Researcher: A proline in a target loop sits amid the antibody's aromatic side chains. The target is a KANL3/Tex30 alpha/beta hydrolase-like domain-containing protein: MLAAGEAGLVDGLLLLSYPLHPPGRPSELRTAHLPKLTAPTVFAHGSRDPFGSLEEIEAARTLIAAPTSLVAVRGAGHDLFRVPRRAGADVAAEIVAAFLGLVG

The starting antibody Fv is: VH: EVQLVESGGGLVQPGGSLRLSCEASEITLGNYWMNWVRQAPGKGLEWVSIIWSDGKIYYADSVKGRFTISRDNSKNTMYLQMNSLRAEDTAVYYCARSDNNFAFYFWGQGTLVTVSS VL: QSVLTQPPSVSAAPGQKVTISCSGSSSNSYLPNVSWYQQLPGTAPKLLIYDNSMRPSGIPDRFSGSKSGTSATLGITGLQTGDEADYYCGTWIFRINEFVFGGGTKLTVL

Predicted starting complex, target first:
């Protein structure tokens, strides 16, 4: 799934659908590497994502010692670009705008 | 409930010095981004300084070289050392906790600094 | 001289809608993580909106935020007399490593 939380951009990180914990096991947090991040980081995350709620992502992002931003994609699950009645290109444009604003 | 309490304001002459304190409760101050924000009487908000959770420090250009932000994690307290004070530094000084999105979620009550001859 | 420009005042009757703009000095600049604050007379500011459009817990949904790449807008619907306050936008400016508030907007309800 290309929408998973993959890092790899110059001068910043964009985490798409970061898999914070296994579905149904919210106490098994995958946060160990977050305090080590030193670049501005954008989370793009669906409000219905079973790998972490928006509230859980809000708590996790505070572990990063660099600037962060959250793009909440209302109505999206783990696939950020499948939102009822909203074009995937519009979702992508919102995410890119947030990323350019944070690194810019 | 998170509380931030400023102290150390008062009347001081131009060229003088003053040290402000901000004591936090219900949070570990060193885990957050902490700010000083000031407001001159009848004027708008002016950001003064920040210390990031990792210890990075930035200042507004108007105070660089005169003000020093610091923290003492053992006392859960942030400080603003203000030197070479000027009349335009007269303001209520707030401490504020931000997160790493630069939003100020919690504010103290403020402490008044008056710089007057 | 403020990097962020707000109208100095706005007014509307109770129950009406109002918007408050916040613009950078360049029409093409991106504004990261715009936040909005309400300051009631004699009190410390209070966060209304963060990350451009997100509401912290306890802020009613009649307060809304939006952003284009060049400006941000605070919207308030169902105005109440208790909404009379000063409103500030703010953002971090990476080129200078400073946080900047807008000049503030005084909202009068009547």
């Amino acid at each position: 799934m290309l929408a998973a939380g993959e890092a790899g951009l110059v001068d910043g990180l964009l985490l798409l659908s970061y898999p914070l914990h296994p579905p149904g096991r919210p106490s098994e947090l995958r946060t160990a590497h977050l305090p080590k991040l030193t670049a501005p980081t954008v989370f793009a995350h669906g409000s219905r994502d079973p790998f972490g709620s928006l509230e859980e992502i809000e708590a996790a992002r505070t572990l990063i010692a660099a600037p962060t931003s959250l793009v909440a994609v209302r109505g999206a699950g783990h696939d950020l670009f499948r939102v009822p009645r909203r074009a995937g290109a519009d979702v992508a444009a919102e995410i890119v705008a947030a990323f350019l604003g944070l690194v810019g | 409930e998170v509380q931030l309490v400023e102290s150390g304001g008062g009347l001081v002459q131009p060229g003088g010095s003053l040290r402000l304190s901000c004591e936090a409760s219900e949070i570990t101050l060193g885990n957050y981004w902490m700010n000083w924000v000031r407001q001159a009487p009848g004027k708008g908000l002016e950001w003064v300084s920040i210390i990031w959770s990792d210890g990075k420090i930035y200042y507004a250009d108007s105070v660089k070289g005169r003000f020093t932000i610091s923290r003492d994690n053992s006392k859960n307290t942030m400080y603003l050392q203000m030197n070479s004070l000027r009349a335009e530094d007269t303001a209520v000084y707030y401490c504020a906790r931000s997160d790493n999105n630069f939003a100020f979620y919690f504010w103290g009550q403020g402490t008044l600094v008056t710089v007057s001859s | 001289q403020s990097v962020l420009t707000q109208p100095p005042s706005v007014s509307a009757a109770p129950g009406q809608k109002v918007t408050i703009s916040c613009s950078g000095s360049s029409s093409n600049s991106y504004l990261p993580n715009v936040s909005w604050y309400q300051q009631l007379p004699g009190t410390a500011p209070k966060l209304l909106i963060y990350d451009n459009s997100m509401r912290p817990s306890g802020i009613p949904d009649r307060f809304s935020g939006s952003k284009s790449g060049t400006s941000a807008t605070l919207g308030i619907t169902g105005l109440q007399t208790g909404d009379e306050a000063d409103y500030y936008c703010g953002t971090w400016i990476f080129r200078i490593n400073e946080f900047v508030f807008g000049g503030g907007t005084k909202l009068t309800v009547l």

What holds them together?

Modeller: Every structure and outcome here is computed, not measured. H: and L: mark the heavy and light chains, each numbered sequentially; unprefixed residues are the target's. That proline, Pro67, meets H:Trp33, H:Trp52, H:Phe102 and L:Phe94. H:Asn100 and L:Asn33 hydrogen-bond around the strand that follows it, and L:Asp51 forms a salt bridge with Arg61. Each variant is compared with the template, the best design so far.

Researcher: Do H:W52M, H:D54Y and L:N33T together raise binding?

Modeller: They don't; predicted binding falls sharply, with no reliable pose. In the template, H:Trp52 rests on Pro67, H:Asp54 grazes Ala65, and L:Asn33 hydrogen-bonds to Ser69 and the Thr68 backbone. The shorter threonine may miss those partners, but the three mutations can't be separated.

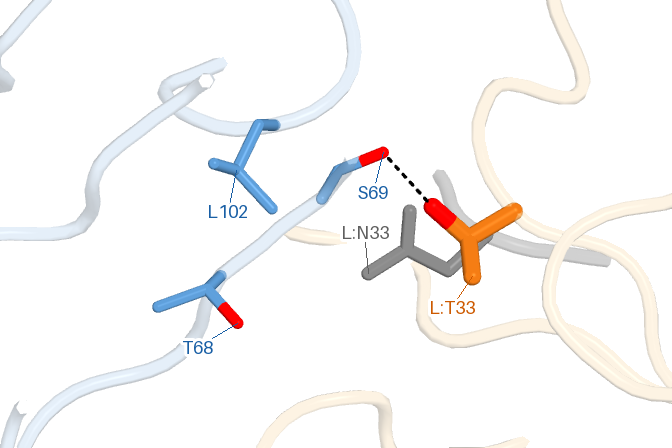
L:N33T near Thr68, Ser69 and Leu102, with the old side chain gray, the new one orange and target residues blue. Dashes in these pictures mark polar contacts in a single prediction; the discussion ignores those that don't recur across predictions.

Researcher: Which way does affinity move with L:M54I, in CDR-L2?

Modeller: Upward, in the prediction, making this the template. Methionine lies against Ala72, whereas isoleucine meets Leu70, and L:Asp51 gains contact with Ser69. A compact, branched hydrophobic group probably fits this strand better.

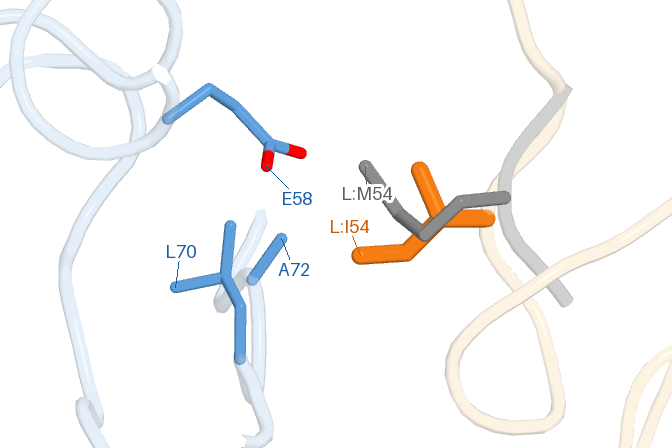
L:M54I with Glu58, Leu70 and Ala72.

Researcher: Does combining H:N100Y, L:Y30F and L:P32H retain, exceed or fall short of the template's binding?

Modeller: It is predicted to fall far short, with no dependable placement. H:Asn100 normally hydrogen-bonds to Thr68 and the backbones of Arg61 and Ile64. L:Tyr30 covers Ala97 and Leu100, and L:Pro32 touches Gly101. A bulky ring replacing the amide is a plausible cause, though unproven.

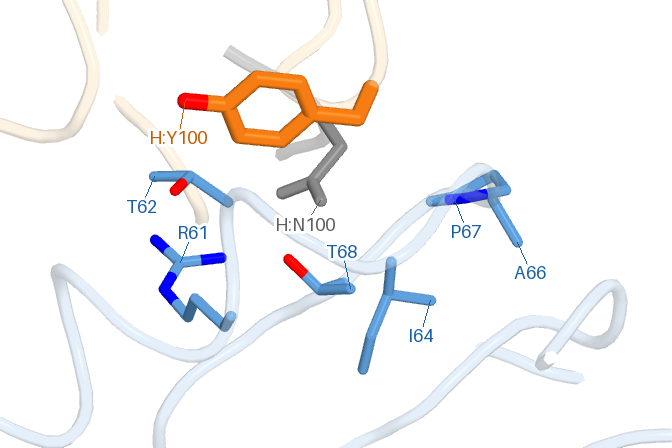
H:N100Y with Arg61, Ile64, Pro67 and Thr68.

Researcher: Does H:N101H, in CDR-H3, undermine what the template does well?

Modeller: Yes, severely: the prediction no longer settles on a complex. The asparagine only brushes Arg61 and Thr68, so its contacts don't explain this. Histidine may crowd the site or reshape the loop carrying H:Asn100.

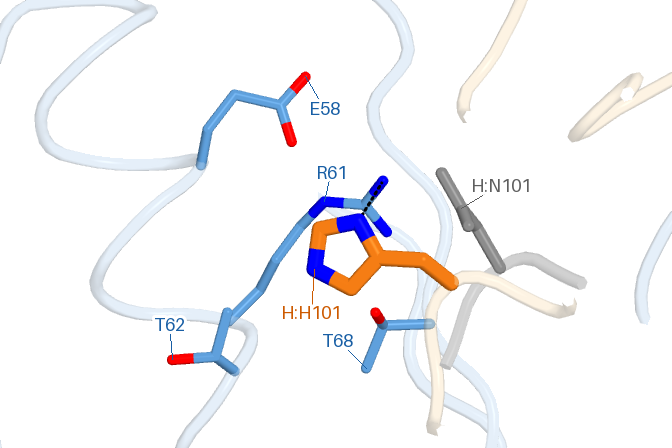
H:N101H with Glu58, Arg61, Thr62 and Thr68.

Researcher: Is H:D54L likely to gain or lose affinity?

Modeller: It is expected to lose affinity. Leucine packs against Ala65, which aspartate scarcely reaches, so added contact isn't enough. Aspartate may better suit this turn of CDR-H2.

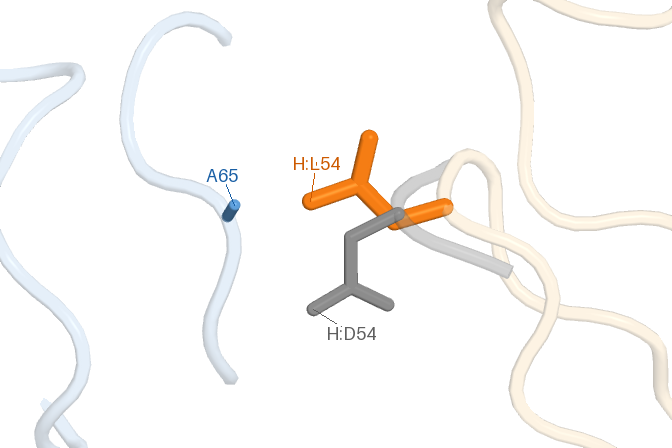
H:D54L beside Ala65.

Researcher: Does L:L31F, in CDR-L1, compromise recognition?

Modeller: No, modelled recognition is essentially unaffected, and the template stands. Both side chains merely skim Gly101, so the ring apparently finds nothing more to grip.

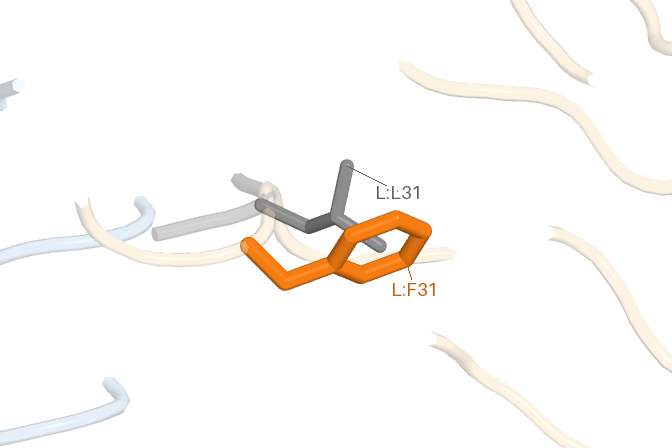
L:L31F, with no target residue close enough to draw.

Researcher: Do H:N100G, L:L31R and L:N33D together raise binding?

Modeller: They don't; predicted binding drops steeply, and the pose is uncertain. Glycine removes the amide that bonds around Thr68, arginine puts charge near Gly101, and aspartate lacks the side-chain donor L:Asn33 can offer the Thr68 backbone. Any of these could contribute.

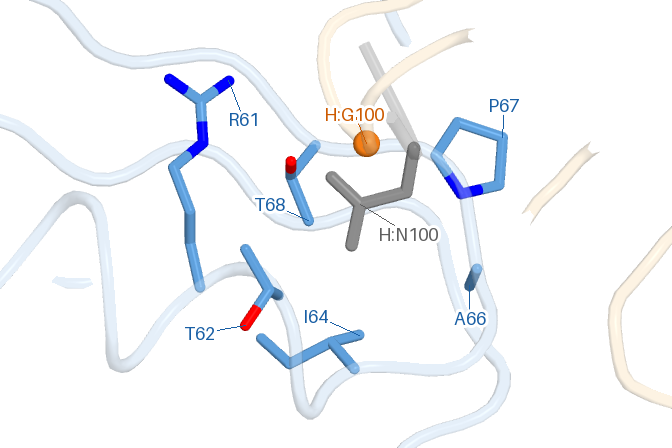
H:N100G laid onto the earlier design's pose, with Arg61, Ile64 and Thr68.

Researcher: Where does affinity go with L:N33R alone?

Modeller: Far downward, by prediction, leaving no trustworthy pose. Asparagine sits against Ser69, bonding to it and the Thr68 backbone, and arginine is probably too long for that space. A need for a small, neutral amide would fit the threonine and aspartate variants too.

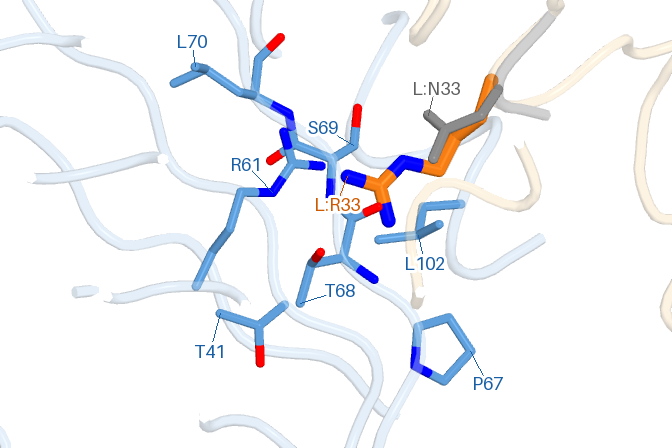
L:N33R laid onto the earlier design's pose, with Arg61, Thr68, Ser69 and Leu102.

Researcher: Does L:Y30D retain, exceed or fall short of the template's binding?

Modeller: It roughly retains it in the model, and isn't adopted. Tyrosine's packing on Ala97 and Leu100 gives way to glancing contact with Leu100 and Gly101. The ring seems dispensable against this helix.

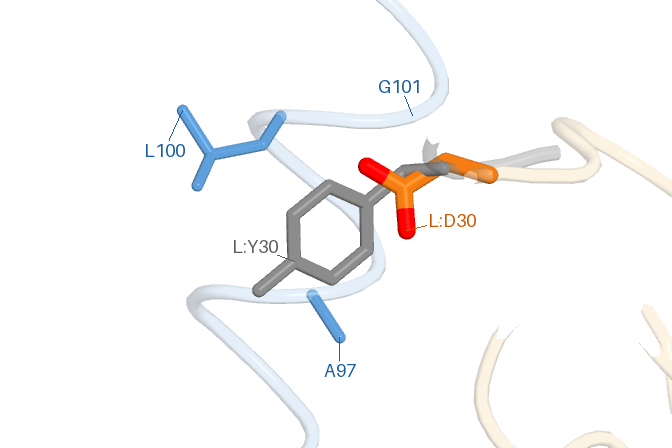
L:Y30D with Ala97, Leu100 and Gly101.

Researcher: Does H:W52R undermine the template?

Modeller: No, predicted binding keeps pace, though the template keeps tryptophan. Arginine gives up the packing on Pro67 and hydrogen-bonds to the Ala65 backbone. One interaction may offset the other.

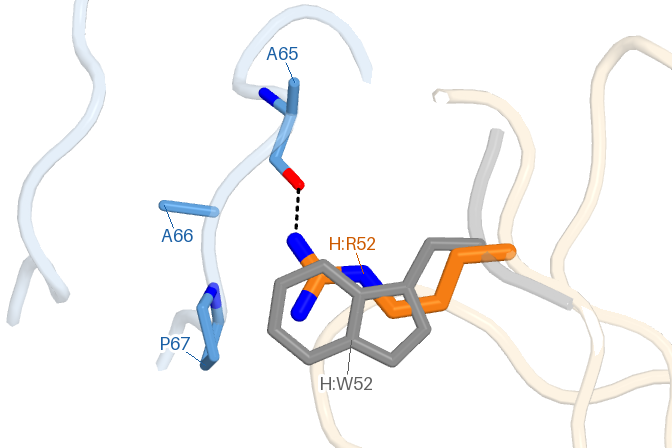
H:W52R with Ala65, Ala66 and Pro67.

Researcher: Should L:F94V, in CDR-L3, gain or lose affinity?

Modeller: It is predicted to gain, and becomes the template. Phenylalanine presses on Pro67 and Leu102, while valine hardly reaches Leu102. L:Asn33 gives up its Thr68 bond and Ser69 packing, and now lies against Ala98, bonding to its backbone. L:Asp51 gains a hydrogen bond to Ser69, and L:Pro32 leaves Gly101. Removing bulk may let the light chain settle more favorably.

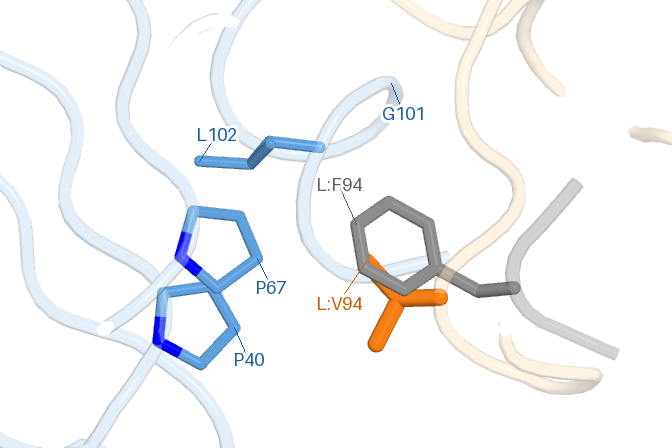
L:F94V with Pro40, Pro67, Gly101 and Leu102.

Researcher: Do H:N31I, L:I54L and L:W92Y together compromise recognition?

Modeller: No, predicted recognition improves, and all three enter the template. L:Tyr92 reaches Pro67, where tryptophan has no lasting target contact, and L:Val94 now packs against Pro67 and Leu102. L:Leu54 keeps the Leu70 contact, and H:31 stays free of steady contact. Closer enclosure of the proline could explain the gain, but no mutation is tested alone.

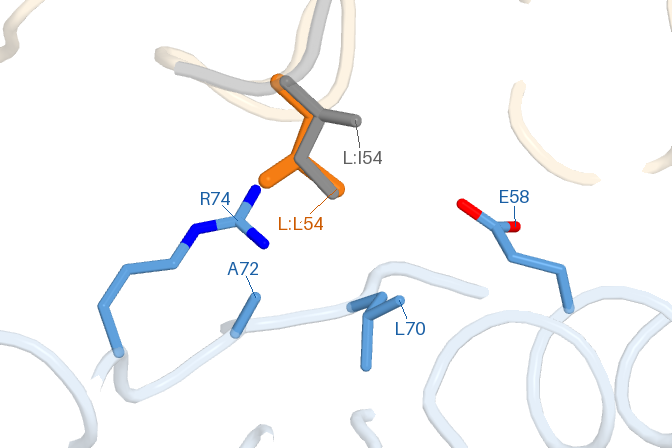
L:I54L with Glu58, Leu70, Ala72 and Arg74.

Researcher: Does L:V34I raise binding?

Modeller: It doesn't; computed binding is about flat, so valine stays. Neither residue engages the target consistently, despite sitting next to L:Asn33.

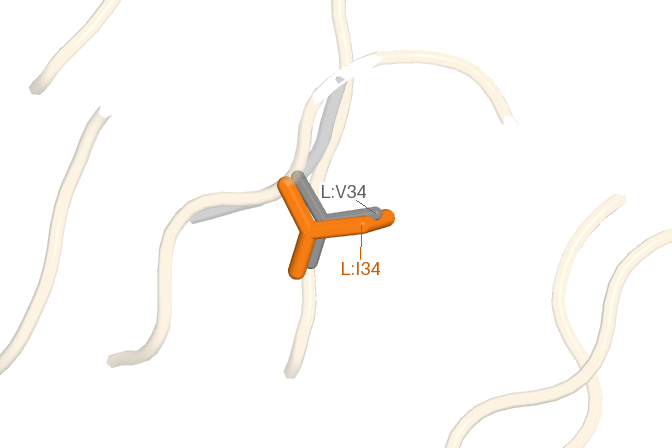
L:V34I, with no target residue within drawing range.

Researcher: Which way does affinity move with L:Y30G?

Modeller: Downward, in the model. Glycine gives up Ala97 and Leu100 and only grazes Gly101. L:Asn33 loses its hold on Ala98 and its backbone bond with Gly101, returning to Thr68, while L:Asp51 approaches the like-charged Glu58. Since aspartate is tolerated on an earlier template, glycine's flexibility may matter more than the missing ring.

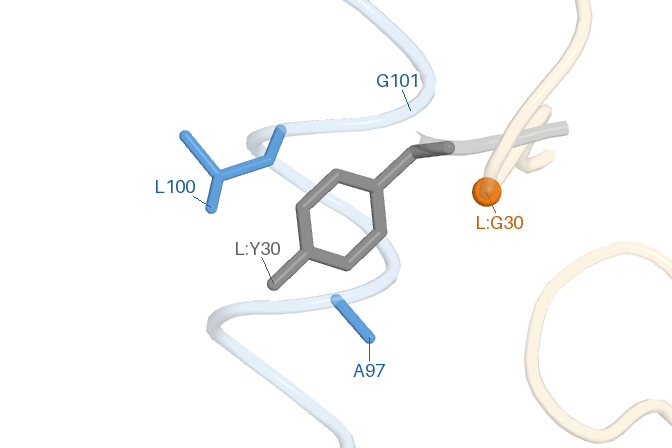
L:Y30G with Ala97, Leu100 and Gly101.

Researcher: Does L:N52I retain, exceed or fall short of the template's binding?

Modeller: It is predicted to fall short. This CDR-L2 asparagine lightly touches Ala98; isoleucine makes no steady contact. H:Trp52 gains packing on Ala66, as do L:Tyr30 and L:Pro32 on Gly101, but L:Asn33 again loses Ala98 and its Gly101 backbone bond. That suggests the helix contacts of L:Asn33 are worth more than the added packing.

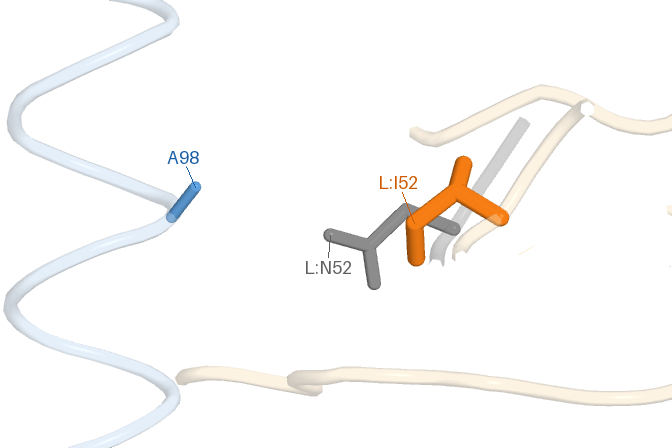
L:N52I beside Ala98.

Researcher: Does L:S53A undermine the template?

Modeller: No, it keeps pace in the prediction, and serine stays. Neither side chain holds onto the target, so the hydroxyl appears unneeded.

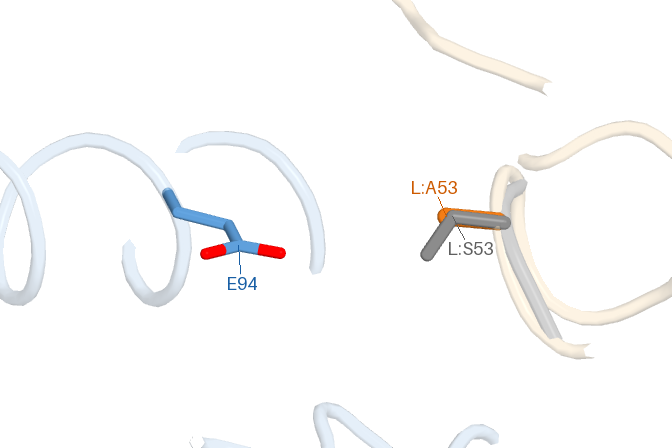
L:S53A with Glu94.

Researcher: Is H:G30E, in CDR-H1, likely to gain or lose affinity?

Modeller: Likely neither; predicted affinity holds, and the template is unchanged. Neither glycine nor glutamate finds a regular partner on the target.

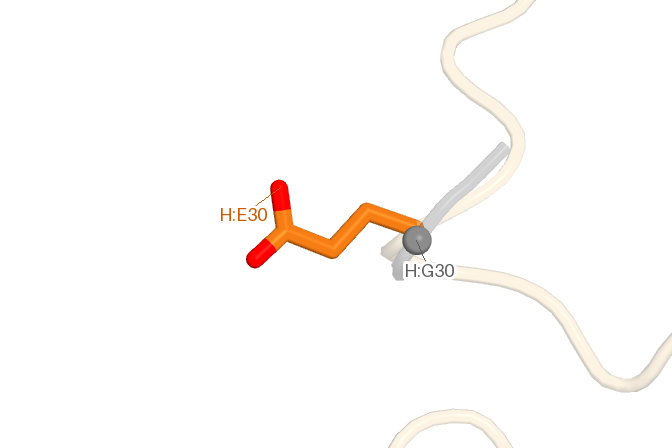
H:G30E, with no target residue near enough to show.

Researcher: Which design comes out best overall?

Modeller: The one carrying H:N31I, L:M54L, L:W92Y and L:F94V relative to the start. Its predicted binding is far better, with a confidently modelled interface: VH: EVQLVESGGGLVQPGGSLRLSCEASEITLGIYWMNWVRQAPGKGLEWVSIIWSDGKIYYADSVKGRFTISRDNSKNTMYLQMNSLRAEDTAVYYCARSDNNFAFYFWGQGTLVTVSS VL: QSVLTQPPSVSAAPGQKVTISCSGSSSNSYLPNVSWYQQLPGTAPKLLIYDNSLRPSGIPDRFSGSKSGTSATLGITGLQTGDEADYYCGTYIVRINEFVFGGGTKLTVL

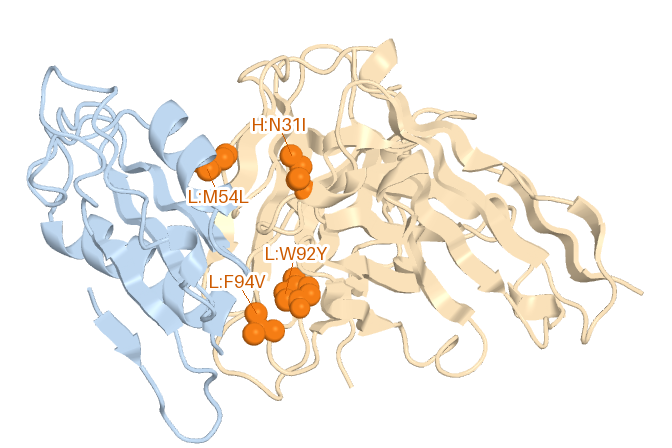
The final complex, with the target pale blue, the binder pale orange and side chains that differ from the start as orange spheres.

Researcher: What does this target want from a binder?

Modeller: The predictions favor aromatic cover for Ala66 and Pro67, from H:Trp33, H:Trp52, H:Phe102 and L:Tyr92, though arginine can serve at H:52. They favor a small hydrophobic residue at L:94, reaching Val10, Pro40, Pro67 and Leu102, and a branched one at L:54 against Leu70.

The polar core appears to need small amides. L:Asn33 links Ser69 with Ala98 and Gly101, and H:Asn100 bonds to Thr68 and nearby backbone, although it is never mutated alone. Beside them, the best design keeps L:Asp51 paired with Arg61 and L:Tyr50 bonded to Glu58.

The predictions argue against arginine at L:33, histidine at H:101, glycine at L:30, leucine at H:54 and isoleucine at L:52. They favor preserving the hydrogen-bond network over simply adding hydrophobic contact.